Scientist: The target is a putative hydrogenase-specific protease from Synergistales: MNVIVLGYGNPFRTDDGVGPVGAEAIVQWLEDEGHEVTTWIGQQLLPEVVLELEGKDLAIFVDASVEQYPECFRICEVLPSADLDGLNLHTCTPGWIMHLAMQMNVNVPKMIMITISGANFDFGDSLSKLCLERMNNALESFKKYFAHIF

The starting binder is a nanobody: QLQLQESGPGLVKPSETLSLTCTVSGGSLSGSIYYWSWIRQPPGKGLEWIGHILAGILTRYNPSLKNRVTISVDTSKNQFSLKLSSVTAADTAVYYCARIPLRNREITSRGQGTLVTVSS

How does it sit?

Colleague: All structures and outcomes here are computed predictions, untested by experiment. Numbering is sequential along each chain, with no antibody scheme. In CDR1, I33 rests against target P11, G17, V21 and the D125–L127 loop, and both G31 and I33 form backbone hydrogen bonds with that loop. CDR2 lies along a target helix, its R60 pairing with target E31. In CDR3, L102 covers target P20. Binder Y35, L54 and R105 converge on target E24.

Scientist: What happens with S32A and Y35F in CDR1?

Colleague: The pair ranks worse than the start. Phenylalanine still lies against target E24 but lacks the hydroxyl that hydrogen-bonded to it. A32 gains a backbone bond to target D125, while binder G31 loses its bond to target L127. Either mutation could be responsible.

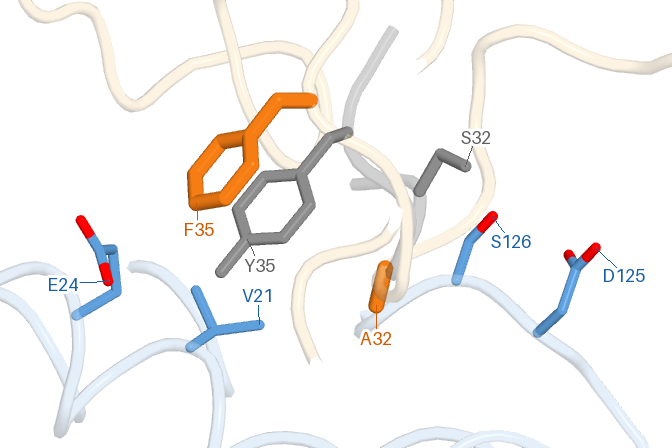
S32A and Y35F near target V21, E24, D125 and S126, with old side chains gray, new ones orange and target residues blue. These views use one predicted model apiece and draw its polar contacts as dashes; some don't hold up in repeat predictions, and the text doesn't count them.

Scientist: And S30T, G31S and S32A, all in CDR1?

Colleague: Predicted affinity is lower. Originally, G31 bonds to target L127 and both serines graze the same loop. The variant cannot be placed reliably, so its contacts are unknown.

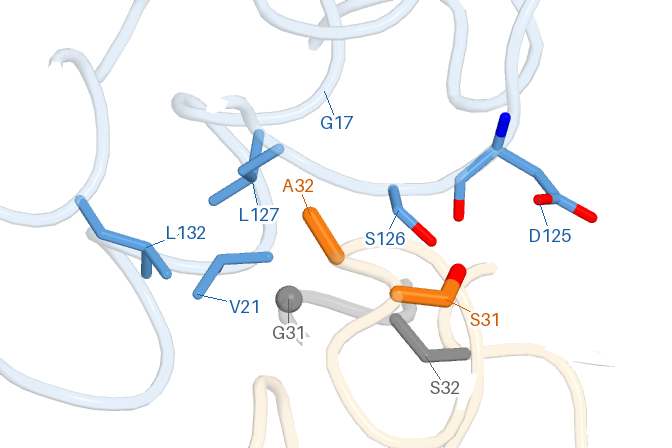
G31S and S32A overlaid on the earlier pose, near target D125, S126 and L127.

Scientist: What about I33A in CDR1 with R103E in CDR3?

Colleague: The ranking is about level, so the start remains the best design so far. Alanine trades isoleucine's broad contact for a smaller patch on target P11 and F12, while binder S32 picks up hydrogen bonds to target D125, perhaps compensating. E103, like the arginine, only brushes the target around I41.

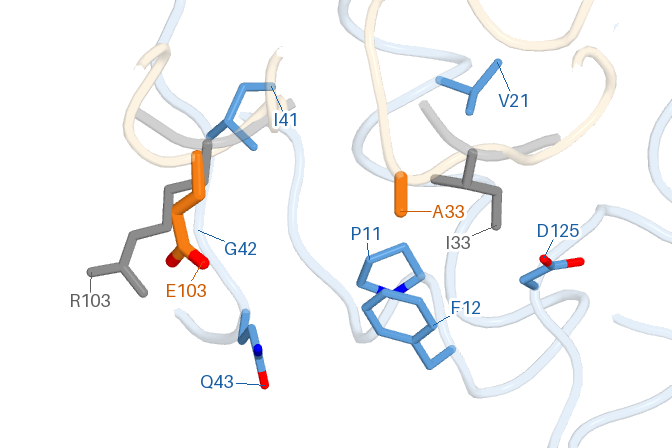
I33A and R103E with target P11, F12, I41 and D125.

Scientist: Suppose R60Q in CDR2 comes with L102D and R103H in CDR3?

Colleague: That ranks far worse, with no dependable binding arrangement. The mutations remove the charge that paired with target E31 and put a carboxylate where leucine covered target P20. Both seem costlier than replacing R103, which hardly met the target, but that is an inference.

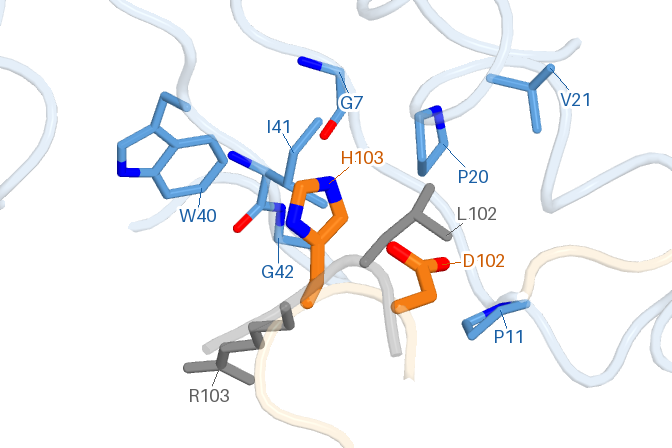
L102D and R103H overlaid on the earlier pose, near target P20, V21 and I41.

Scientist: How do P101D and R103E fare in CDR3?

Colleague: They rank better and are carried forward. E103 now settles against I41 on a target strand, presumably using its methylene groups. Position 101 has no lasting contact either way, though losing proline could relax the loop. Binder Y34 and I57 gain contacts with target F12 and L132 respectively, while I33 loses some of its own. Neither mutation can take sole credit.

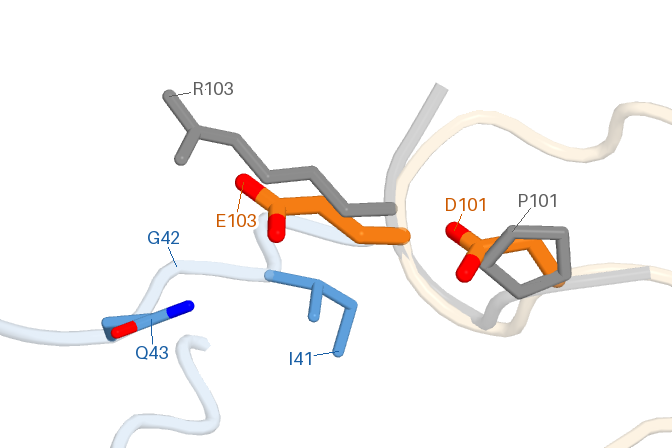
P101D and R103E with target I41, G42 and Q43.

Scientist: From there, what do I33A and Y35F in CDR1 do with N104T in CDR3?

Colleague: Predicted affinity is higher, making this the best design so far. A33 sits on target P11 and F12, giving up V21 and D125, and F35 stays against target E24 without a hydrogen bond. Position 104 makes no stable contact before or after. Binder S30 now bonds to target S126, and S32 to the backbone of target P11, so the smaller side chain at 33 may let CDR1 settle differently.

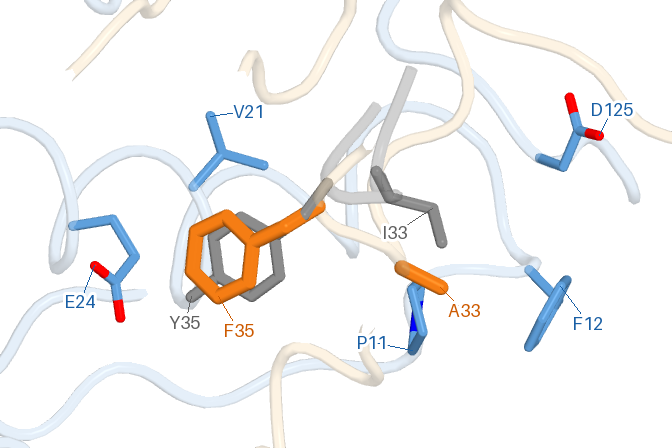
I33A and Y35F among target P11, F12, V21, E24 and D125.

Scientist: What if the next step is S30T in CDR1 and L54A in CDR2?

Colleague: It ranks worse. Threonine preserves serine's bonds to target S126, but alanine no longer reaches target V21 and E24 as leucine did. That lost cover on the helix is a likely cause, although binder S32 also loses hydrogen bonds.

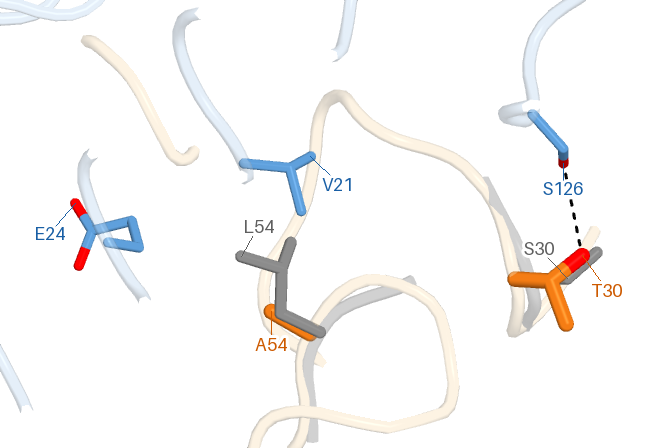
S30T and L54A with target V21, E24 and S126.

Scientist: And G31S with S32A in CDR1?

Colleague: Predicted affinity is essentially unchanged, and neither is kept. S31 gives up glycine's backbone bond to target S126. A32 loses serine's side-chain bonds to target P11 and D125 but retains the backbone bond to D125, suggesting that the hydroxyl is dispensable here.

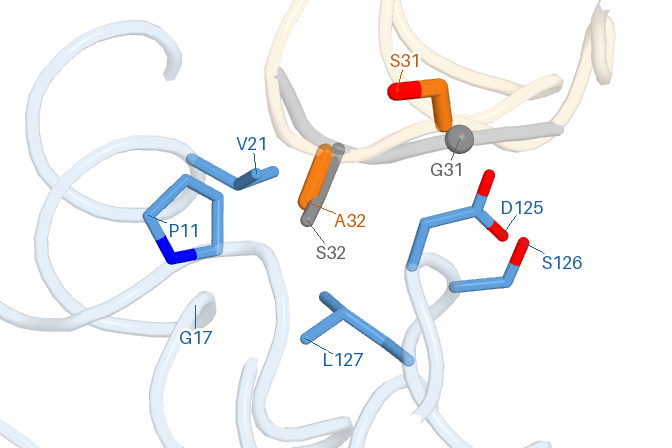
G31S and S32A beside target P11, D125 and S126.

Scientist: How about L29V with S30T in the same loop?

Colleague: This ranks better and becomes the best design so far. Neither residue at 29 holds a target contact, T30 bonds to target S126 as serine did, and binder S32 loses its side-chain bonds. The contacts don't explain the gain. Both new residues are beta-branched, which might steady the loop.

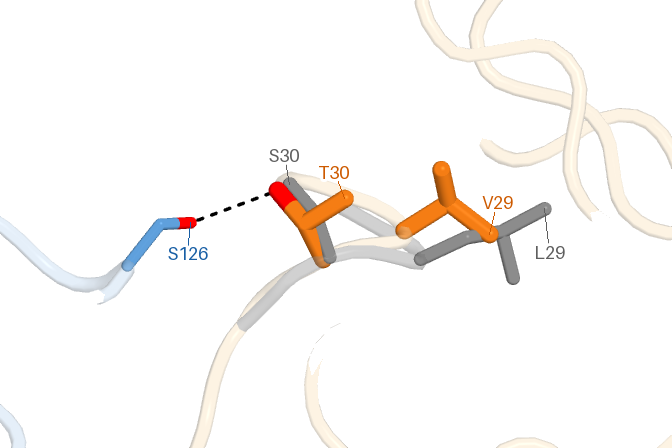
L29V and S30T with target S126.

Scientist: What comes of S32A with F35Y, restoring the tyrosine?

Colleague: Lower predicted affinity, even though Y35 regains its hydrogen bond to target E24 and A32 keeps the backbone bond to target D125. The contacts offer no clear cause. An added hydrogen bond need not help, since both partners must give up water to form it.

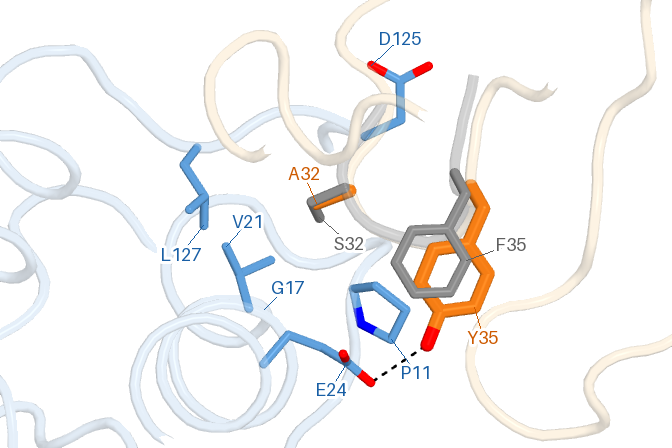
S32A and F35Y near target V21, E24 and D125.

Scientist: And S28G and F35T in CDR1, with E103D in CDR3?

Colleague: The design ranks far worse. Glycine loses serine's bond to target S126, and threonine fails to reach target E24 as the aromatic ring did. Binder T30 also drops a bond to S126. D103 still meets target I41, so the CDR1 losses look the likelier explanation.

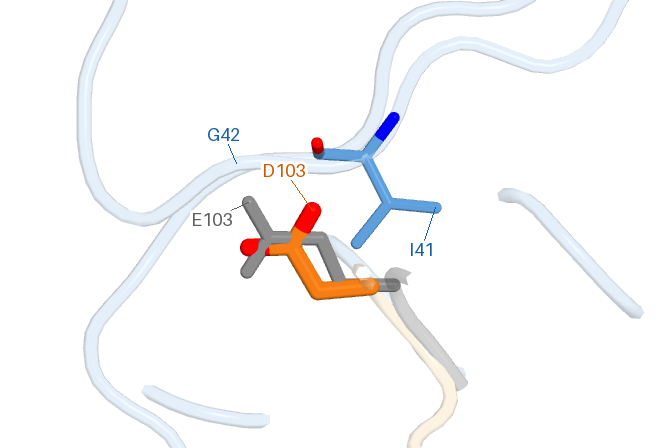
E103D beside target I41 and G42.

Scientist: What does S32Y in CDR1 do alongside L54K and R60K in CDR2?

Colleague: Predicted affinity is much lower, and the nanobody shifts. Y32 spreads across target P11, G17, V21 and the D125 loop. K54 swaps leucine's nonpolar contact for a salt bridge to target E24, while K60 loses arginine's hold on target Q28, E31 and D32. Keeping the positive charge does not preserve those contacts here, and the new ones apparently cannot compensate.

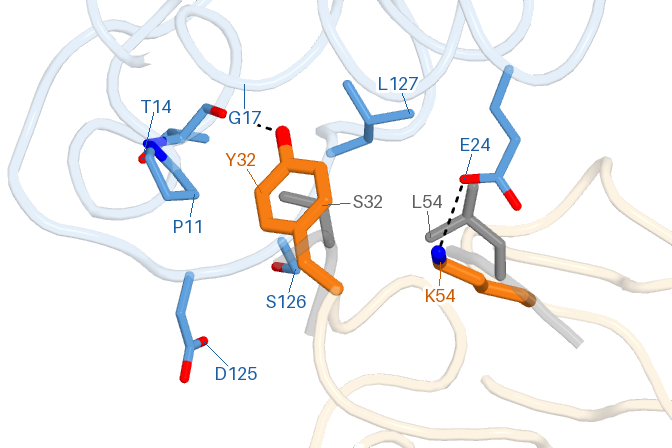
S32Y and L54K with target P11, T14, E24 and D125.

Scientist: How does T30S with G31S turn out in CDR1?

Colleague: It ranks worse. S30 keeps its backbone bond to target S126 but loses the side-chain one, and S31 leans on target D125 instead of bonding to S126. A looser attachment to that serine may account for it.

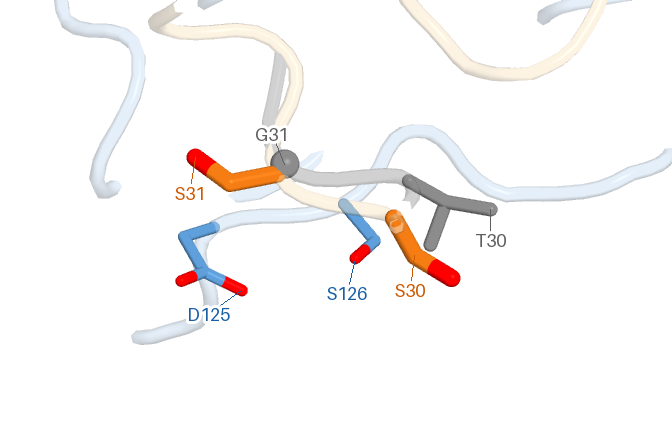
T30S and G31S beside target D125 and S126.

Scientist: What about R60T in CDR2 with L102N and R105A in CDR3?

Colleague: Predicted affinity is far lower, and no trustworthy placement emerges. Previously, R60 paired with target E31 and D32, R105 paired with target E24, and L102 covered target P20 and E24. Removing both charges and the leucine probably strips away too much support.

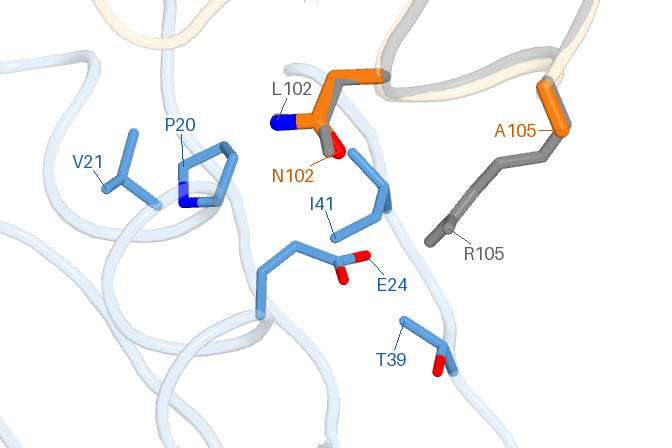
L102N and R105A overlaid on the earlier pose, near target P20, V21 and E24.

Scientist: And L58R and R60A in CDR2, with L102R in CDR3?

Colleague: That ranks far worse, with a pose too uncertain to read. The leucines had covered target P20, E24 and A25, and alanine cannot make R60's salt bridges. Arginines elsewhere seem a poor substitute, even beside an acidic helix.

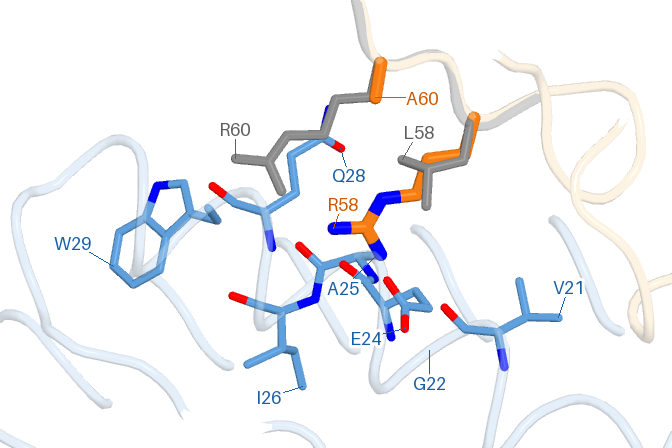
L58R and R60A overlaid on the earlier pose, near target E24, A25 and Q28.

Scientist: Which design is best overall?

Colleague: The one carrying L29V, S30T, I33A, Y35F, P101D, R103E and N104T. It ranks far better than the start, and its interface is predicted with confidence: QLQLQESGPGLVKPSETLSLTCTVSGGSVTGSAYFWSWIRQPPGKGLEWIGHILAGILTRYNPSLKNRVTISVDTSKNQFSLKLSSVTAADTAVYYCARIDLETREITSRGQGTLVTVSS

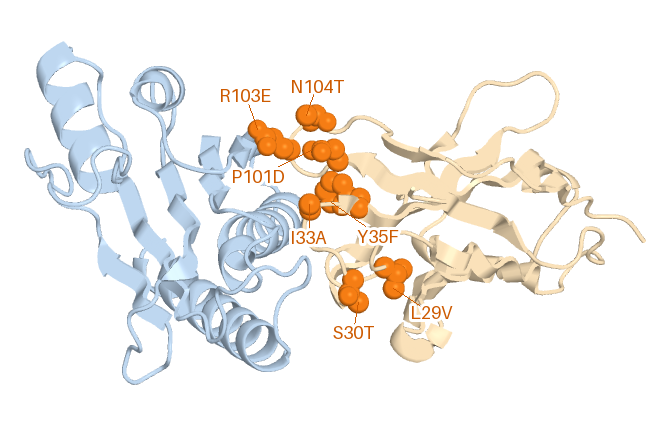
The final complex, with the target pale blue, the binder pale orange and side chains that differ from the start as orange spheres.

Scientist: So what does this target want from a binder?

Colleague: The predictions favor a CDR1 that hydrogen-bonds to target D125 and S126, through small hydroxyl side chains at binder 28 and 30 and the backbone of 30 to 32. Alanine suffices at 33, against target P11 and F12, with aromatic Y34 on F12 and F35 on target E24.

Along the target helix, they favor leucines at binder 54, 58 and 102 over target P20, V21, E24 and A25, flanked by arginine at 60 for target E31 and D32 and at 105 for E24. Binder I57 and E103 extend the interface to target L132 and I41 respectively.

They disfavor combinations that replace R60, make those leucines small, polar or charged, or remove the ring at 35. Because every step combines mutations, these preferences for individual positions remain inferences.